# Designing a minibinder for leucine-responsive regulatory protein

The target is leucine-responsive regulatory protein from Pseudomonadota.

Target sequence: MNLDAYDKKIIKELSSDGRMSVSELADRIGLSKTPCQNRLKRLIENEYILGFKAIVNHAKLDMEMVAFTEVTMSDTKESALAAFNTAVSKIPEIEQCHLIAGTFDYLLKIRTRNMNQYRKILAETVSVLPFIESTSTYVSMQPIKEQG

Starting binder: SRPKNPKLLDVRVGVTPDRLFIGLKFKYDDLEDKEQREKDERETRRVFDELGRIYDDFMERQREKAAQ

Predicted starting complex, target first:
């Protein structure tokens, strides 16, 4: 399925304001309401738009500490990576996990309340990840730019 | 699977008026000696208590600067 100019404008506008009404969206892109709604529905159904979520002020929820954790695996065969990926996907404190083409295997972004909670995550959660060999952690001083 | 033992290998801390650096390195193994696991855990707790104070102090100073 190819996106046309209207579809691309819908994605662009909603990337900036996910709560924009269908009426306002239609006005901005030059369609009436019904065809705009139909396009939006199709974009969601075809997974061009995966969803919408709140942008959360984590500091106000007492969840302001972020650590970036490099993971080295003891085994990097396809099955080992699959097991790690499955285990990581179940951990809500791990906001991101990336397989890295570099000197270590994964980069994790871990969000916690404080340093002591991060220790508990390492001891109780990270330590059960399959094939983990070592980690190197860097604590974020300040998020300068984050999506969402 | 059973939890591996997280052993703290290295701690690096740097503090200046404008910057904080905290680096931590762990090795994970299948240590079964309960006494040694408890010793490793106590050392890690002690280190993280100090790092927590350093982090919280720095973050408080940054909030005070922003409020000026």
């Amino acid at each position: 399925m190819n996106l046309d100019a209207y579809d691309k404008k819908i994605i662009k506008e909603l990337s900036s304001d996910g709560r924009m009404s269908v009426s306002e969206l239609a006005d901005r892109i030059g369609l009436s309401k019904t065809p705009c709604q139909n396009r939006l529905k199709r974009l969601i159904e075809n997974e061009y738009i995966l969803g919408f979520k709140a942008i959360v002020n984590h500091a106000k929820l007492d969840m302001e500490m972020v650590a970036f954790t490099e993971v080295t695996m003891s085994d990097t065969k396809e099955s080992a990576l699959a097991a790690f990926n499955t285990a990581v996907s179940k951990i809500p404190e791990i906001e991101q996990c990336h397989l890295i083409a570099g000197t270590f295997d994964y980069l994790l972004k871990i969000r916690t309340r404080n340093m002591n909670q991060y220790r508990k995550i390492l001891a109780e959660t990270v330590s059960v990840l399959p094939f983990i060999e070592s980690t190197s952690t860097y604590v974020s001083m300040q998020p300068i730019k984050e999506q969402g | 699977s059973r939890p591996k033992n997280p052993k703290l290998l290295d701690v690096r801390v740097g503090v200046t008026p404008d910057r904080l650096f905290i680096g931590l390195k762990f090795k994970y193994d299948d240590l079964e000696d309960k006494e040694q696991r408890e010793k490793d855990e106590r050392e890690t707790r002690r280190v993280f208590d100090e790092l927590g104070r350093i982090y919280d102090d720095f973050m408080e100073r940054q909030r005070e600067k922003a409020a000026q």

Every structure and binding effect described here is computed by a prediction model, not measured in a laboratory.

## The binder's strands

The first candidate, Y28R, changes a tyrosine on the binder's second strand that rests against target Val126, Ser127 and Ile132 through Thr135, and hydrogen bonds to Thr135. Keep or toss? Toss: predicted binding is far worse. Arginine retains only a backbone hydrogen bond to target Glu133, and binder Lys4 loses its hold on target Ser127 and Ile132. A flexible, charged chain is probably a poor substitute for a broad ring here.

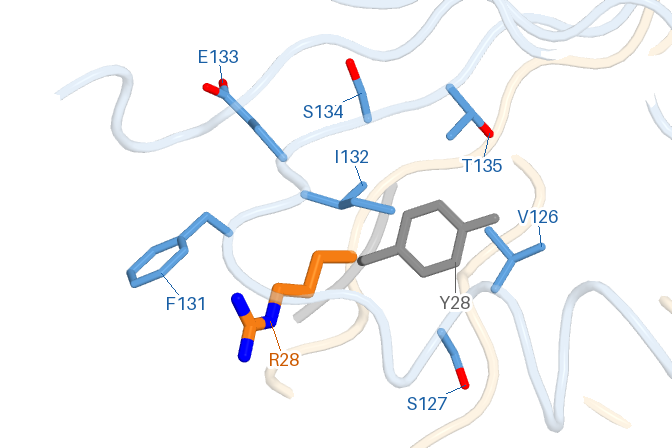
Y28R beside target Val126, Ser127 and Phe131 through Thr135, with the old side chain gray, the new one orange and the target's residues blue. Throughout, dashed lines are the polar contacts of just the one model drawn; the text follows the consensus of the predictions, so the two can differ.

On the binder's first strand, Pro6 only grazes target Ala123; on its second, Leu24 lies against target Thr137, bonded backbone to backbone. Do P6L and L24M together reduce binding? No, they are predicted to increase it, and this candidate becomes the incumbent, the design to beat. Leu6 meets target Leu122 and Ala123, while Met24 keeps the Thr137 contacts and reaches Tyr118. Both plausibly bury more nonpolar surface on the target's helix, though the credit cannot be divided.

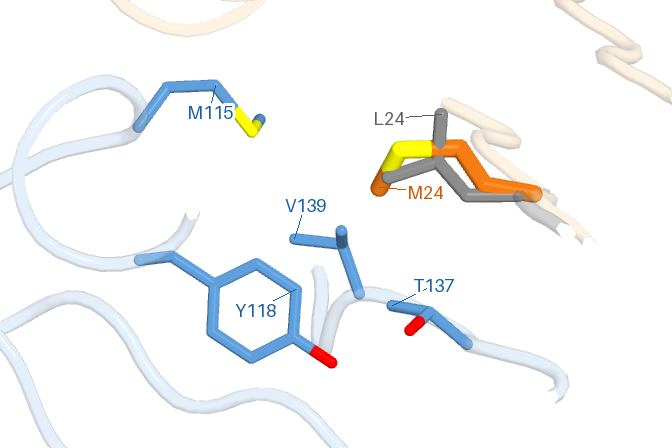
L24M near target Met115, Tyr118, Thr137 and Val139.

Binder Gly23, with no side chain, hardly meets target Thr137. Is the interaction likely to be reinforced by G23Y? Yes, likely reinforced, so Tyr23 joins Leu6 and Met24 in the incumbent. The tyrosine hydrogen bonds to target Ser136 and lies against both Ser136 and Tyr138. It seems to cover a face of the target's strand that glycine leaves bare.

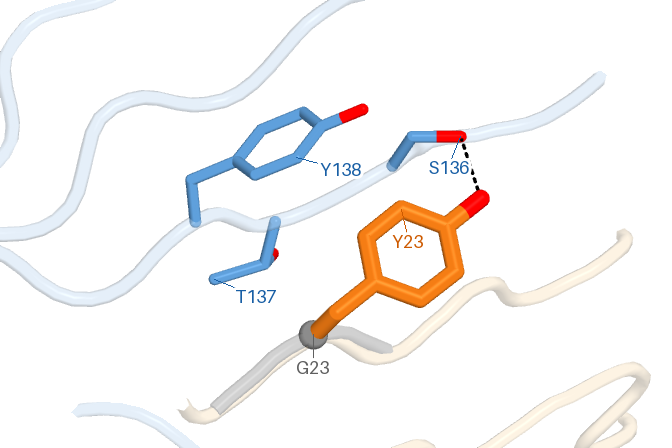
G23Y alongside target Ser136, Thr137 and Tyr138.

Binder Leu6 now sits against target Leu122 and Ala123. Might the L6F variant be expected to bind more poorly? Yes, poorer binding is expected, and leucine stays. Phenylalanine touches the same residues, but binder Tyr28 loses contact with target Val126. The bulkier ring may disturb the packing nearby.

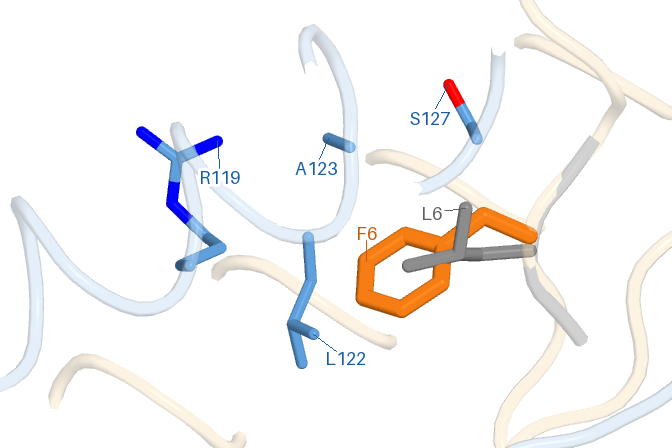
L6F near target Arg119, Leu122, Ala123 and Ser127.

Y23R replaces the binder ring that covers target Ser136 and Tyr138. Does it leave the target bound more firmly than the incumbent does? No, less firmly, the model says. Arginine hydrogen bonds to both residues and still leans on Tyr138, but no longer packs against Ser136. Ring coverage appears to be worth more here than extra hydrogen bonding, which must compete with water.

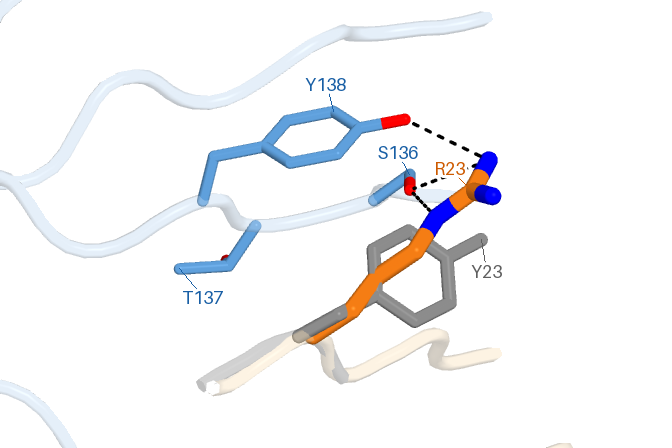
Y23R beside target Ser136, Thr137 and Tyr138.

## The binder's helix and the adjoining strand

Phe48, on the binder's helix, nestles against Met115, Tyr118 and Arg119 of the target's helix. Is binding enhanced by F48I? No, it is predicted to diminish. Isoleucine keeps Met115 and Arg119 but falls short of Tyr118, suggesting that a nonpolar side chain also needs the right reach and shape.

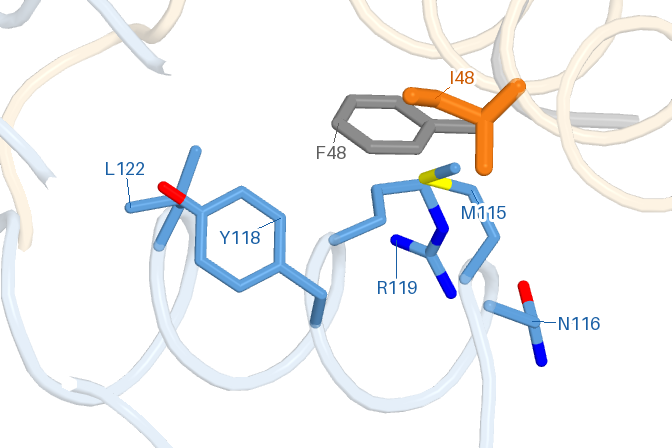
F48I facing target Met115, Asn116, Tyr118, Arg119 and Leu122.

One helical turn along, binder Gly52 just brushes target Met115. Keep or toss G52D? Either would do, as modelled binding is about the same, and the incumbent keeps its glycine. Aspartate touches Met115 and hydrogen bonds to its backbone and to target Asn116; binder Met24 also reaches Met115. The cost of stripping water from a charged group may cancel these gains.

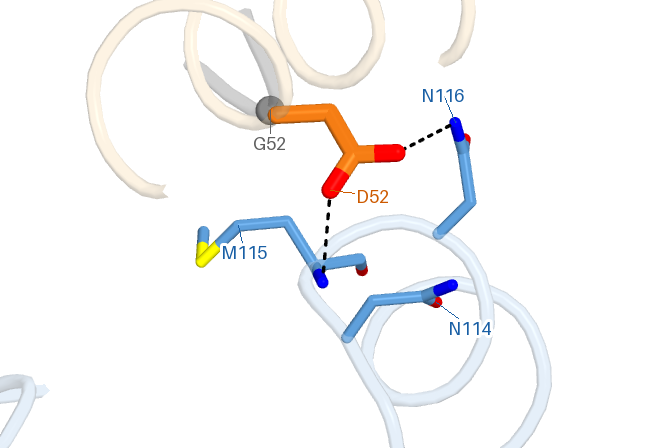
G52D near target Asn114, Met115 and Asn116.

Back on the second strand, binder Lys25 skims target Ser134, Thr135 and Ser136. Does K25R reduce binding? No, predicted binding holds, though with no gain the replacement is not adopted. Arginine is just as loosely engaged, so trading one long, positive side chain for another apparently matters little.

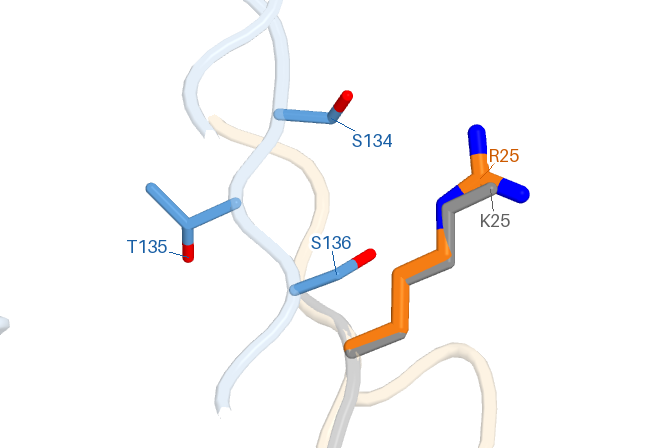
K25R beside target Ser134, Thr135 and Ser136.

The next candidate alters binder Thr44, which touches target Arg119, and Phe48, which touches Met115, Tyr118 and Arg119. Are T44I and F48V likely to reinforce the interaction? No, they are likely to undermine it severely. Ile44 still meets Arg119, while Val48 keeps Met115 and Arg119 but misses Tyr118. That echoes the loss with isoleucine at 48, although either replacement could contribute.

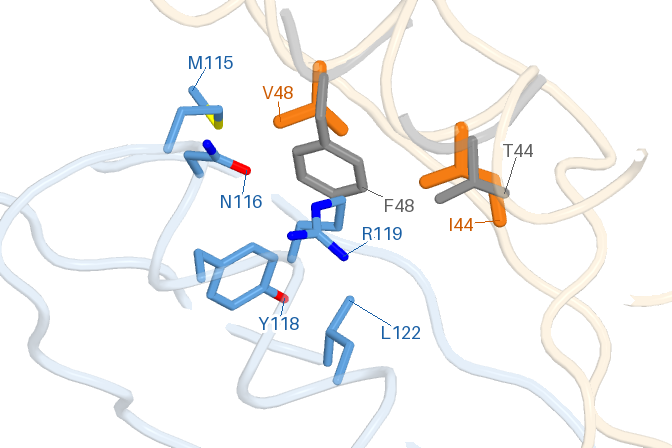
F48V and T44I near target Met115, Asn116, Tyr118, Arg119 and Leu122.

## The aromatic side chains along the interface

Binder Tyr28 spreads over target Val126, Ser127 and Ile132 through Thr135, and Y28F removes its hydroxyl. Might this variant bind more poorly? No, binding is expected to be similar, and the incumbent stands. The hydrogen bond to Thr135 disappears, but the ring keeps its neighbors and adds target Leu122. Binder Phe48 also gains Leu122, while Thr44 loses target Arg119. Set beside the arginine result, this suggests that the ring matters and the hydroxyl is dispensable.

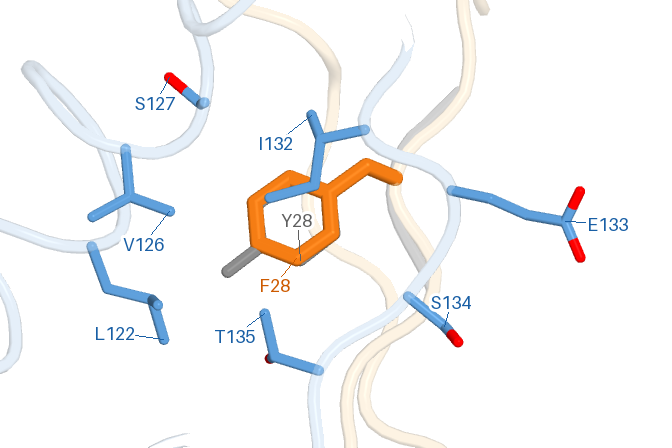
Y28F among target Leu122, Val126, Ser127 and Ile132 through Thr135.

Binder Tyr23 engages target Ser136 and Tyr138, and binder Phe58, on the helix, leans on target Met141. Do Y23T and F58M leave the target more firmly bound? No, the modelled grip is weaker. Thr23 retains Tyr138 but loses Ser136, Met58 still reaches Met141, and binder Met24 slips away from target Tyr118. Reduced coverage at 23 is a reasonable suspect, but this pair cannot isolate it.

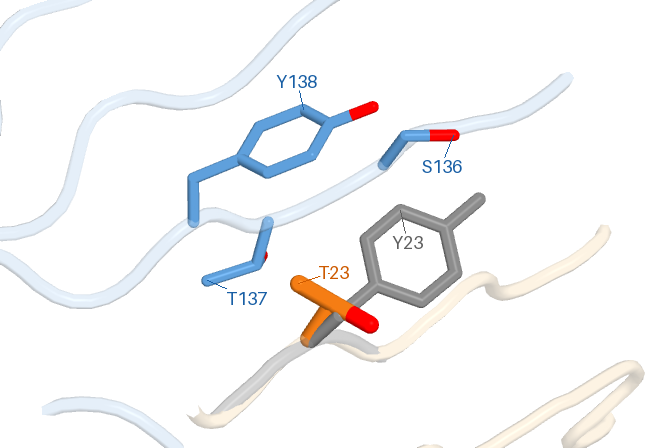
Y23T alongside target Ser136, Thr137 and Tyr138.

Binder Leu6 contacts target Leu122 and Ala123, while Tyr55 on the binder's helix contacts target Met65, Met115 and Val139. Is binding enhanced by L6H with Y55F? No, the prediction has it diminished. Both new residues keep the same partners, and binder Glu41 even gains a salt bridge to target Arg119, so the contacts do not explain the decline. Polar histidine may suit its nonpolar neighbors poorly, but Y55F could share the blame.

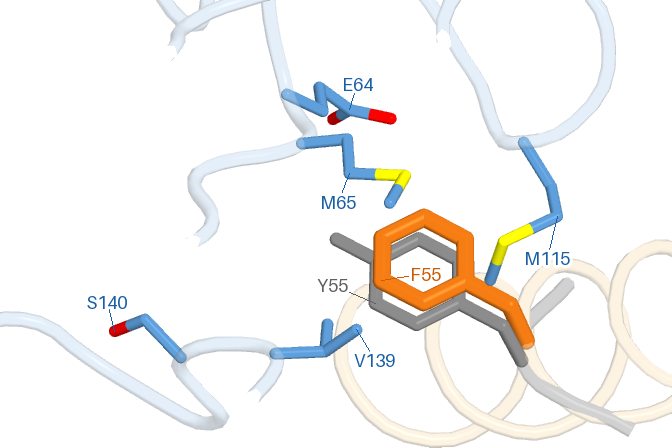
Y55F near target Glu64, Met65, Met115, Val139 and Ser140.

Y28F and F48V together change the binder ring beside target Val126 and Ile132 and the one against Met115, Tyr118 and Arg119. Keep or toss? Toss, since computed binding worsens. Phe28 keeps its packing without the Thr135 hydrogen bond, and Val48 again misses Tyr118, although binder Ile22 picks up Met115. Because Y28F alone is neutral, valine is the likelier cause.

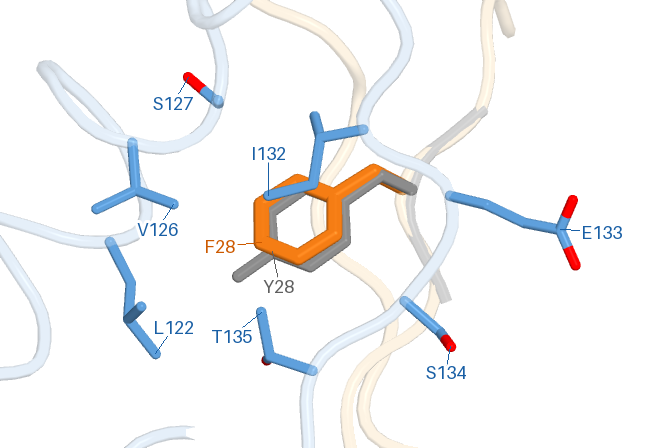
Y28F beside target Leu122, Val126, Ser127 and Ile132 through Thr135.

## The target's helix around Tyr118

F48E puts a negative charge where the binder's ring meets target Met115, Tyr118 and Arg119. Does it reduce binding? Yes, predicted binding drops sharply. Glutamate forms a salt bridge with Arg119 and a hydrogen bond to the backbone of target Asn116, but gives up Tyr118. Binder Tyr55 loses Met115 as Ile22 gains it. The new polar bonds apparently cannot repay the loss of a ring in a partly nonpolar site.

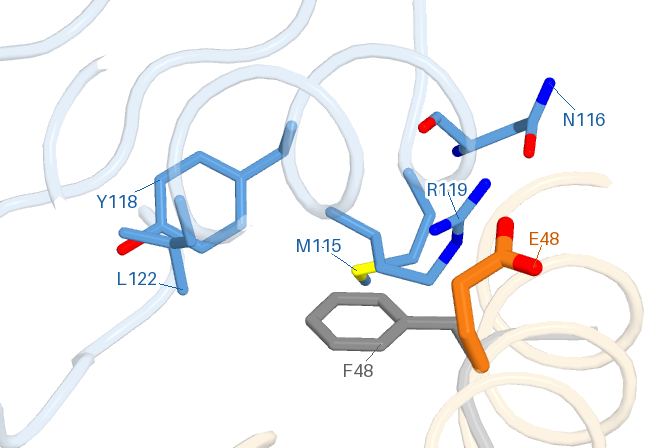
F48E facing target Met115, Asn116, Tyr118, Arg119 and Leu122.

F48L instead offers those same target residues a nonpolar side chain. Is the interaction likely to be reinforced? No, it is likely weakened. Leucine touches Met115 and Arg119 but not Tyr118, and binder Tyr55 loses Met115 while Met24 gains it. Like isoleucine, it seems too small to fill the ring's place.

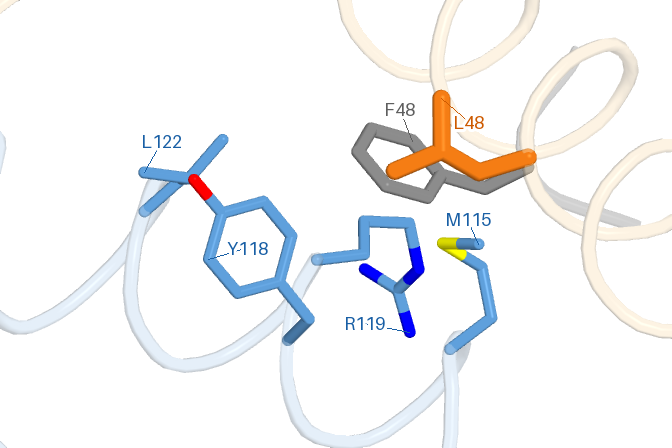
F48L near target Met115, Tyr118, Arg119 and Leu122.

F48Y adds a hydroxyl to the binder ring that lies against Met115, Tyr118 and Arg119. Should this variant bind more poorly? Yes, far poorer binding is expected. Tyrosine touches the same target residues, so the contacts offer no explanation. Perhaps the hydroxyl is crowded or buried without a partner; either way, reaching Tyr118 is not enough.

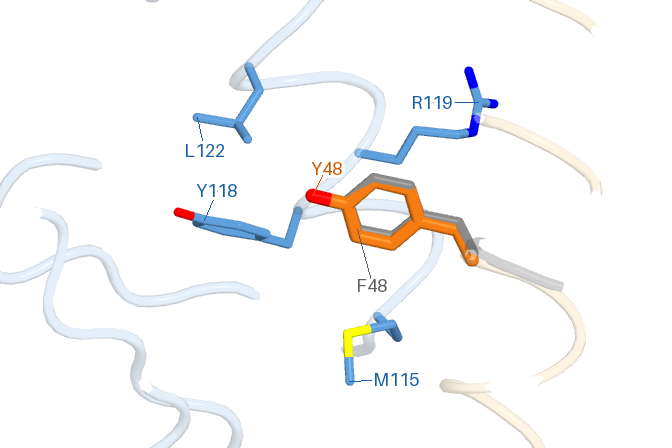
F48Y near target Met115, Tyr118, Arg119 and Leu122.

Binder Lys25 only skirts target Ser134 through Ser136, while Phe48 sits firmly against the target's helix. Do K25S and F48Q hold the target more firmly than the incumbent does? No, much less firmly in the model. Ser25 settles against Ser136, but Gln48 keeps only Arg119. Binder Tyr55 loses target Met115, though Ile22 and Met24 now reach it. Glutamine is the likelier problem given the other results at 48, but K25S is not tested alone.

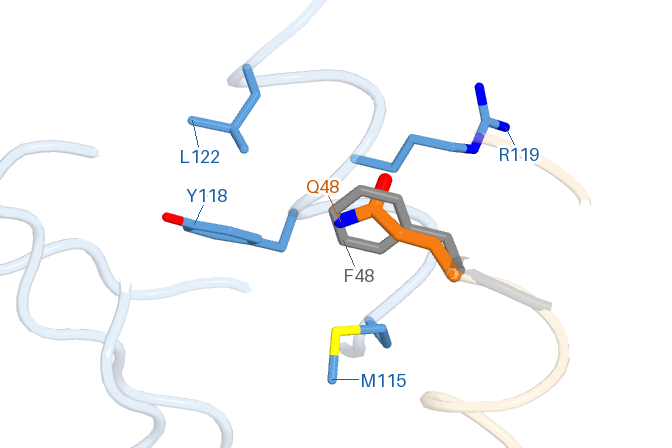
F48Q facing target Met115, Tyr118, Arg119 and Leu122.

## What the target wants from a binder

The best design overall carries P6L, G23Y and L24M. It is predicted to bind far better than the start, and its interface is modelled with confidence.

Final binder: SRPKNLKLLDVRVGVTPDRLFIYMKFKYDDLEDKEQREKDERETRRVFDELGRIYDDFMERQREKAAQ

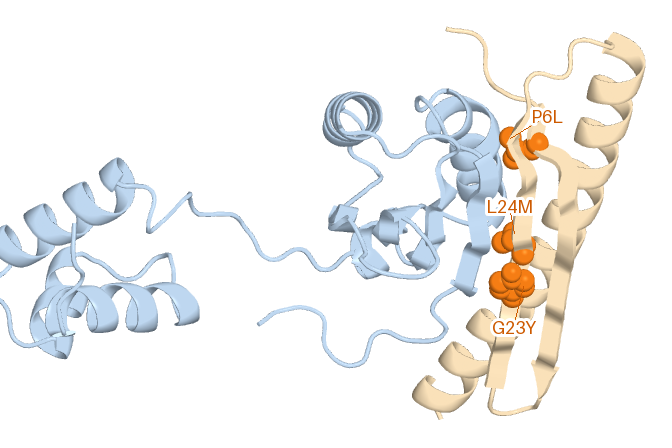
The final complex, with the target pale blue, the binder pale orange and the side chains that differ from the start as orange spheres.

The predictions favor a binder strand paired with the target's strand, through backbone hydrogen bonds from binder Ile22, Met24, Phe26 and Tyr28 to target Val139, Thr137, Thr135 and Glu133. Along it, they favor tyrosine at 23 to cover target Ser136 and Tyr138, and a ring at 28, either tyrosine or phenylalanine. Leucine at 6 and methionine at 24, supported as a pair, supply nonpolar contact with the target's helix.

On the binder's helix, the predictions favor phenylalanine at 48, against target Met115, Tyr118 and Arg119, over every alternative tried. Binder Tyr55 and Phe58 extend the packing to target Met65, Val139 and Met141, though neither is varied alone. Positions 25 and 52 tolerate arginine and aspartate, respectively, without gain.

The modelled results argue against arginine at 23 or 28, phenylalanine at 6, and a smaller, charged or hydroxyl-bearing side chain at 48. Across these candidates, well-fitted packing appears to count for more than added hydrogen bonds or salt bridges.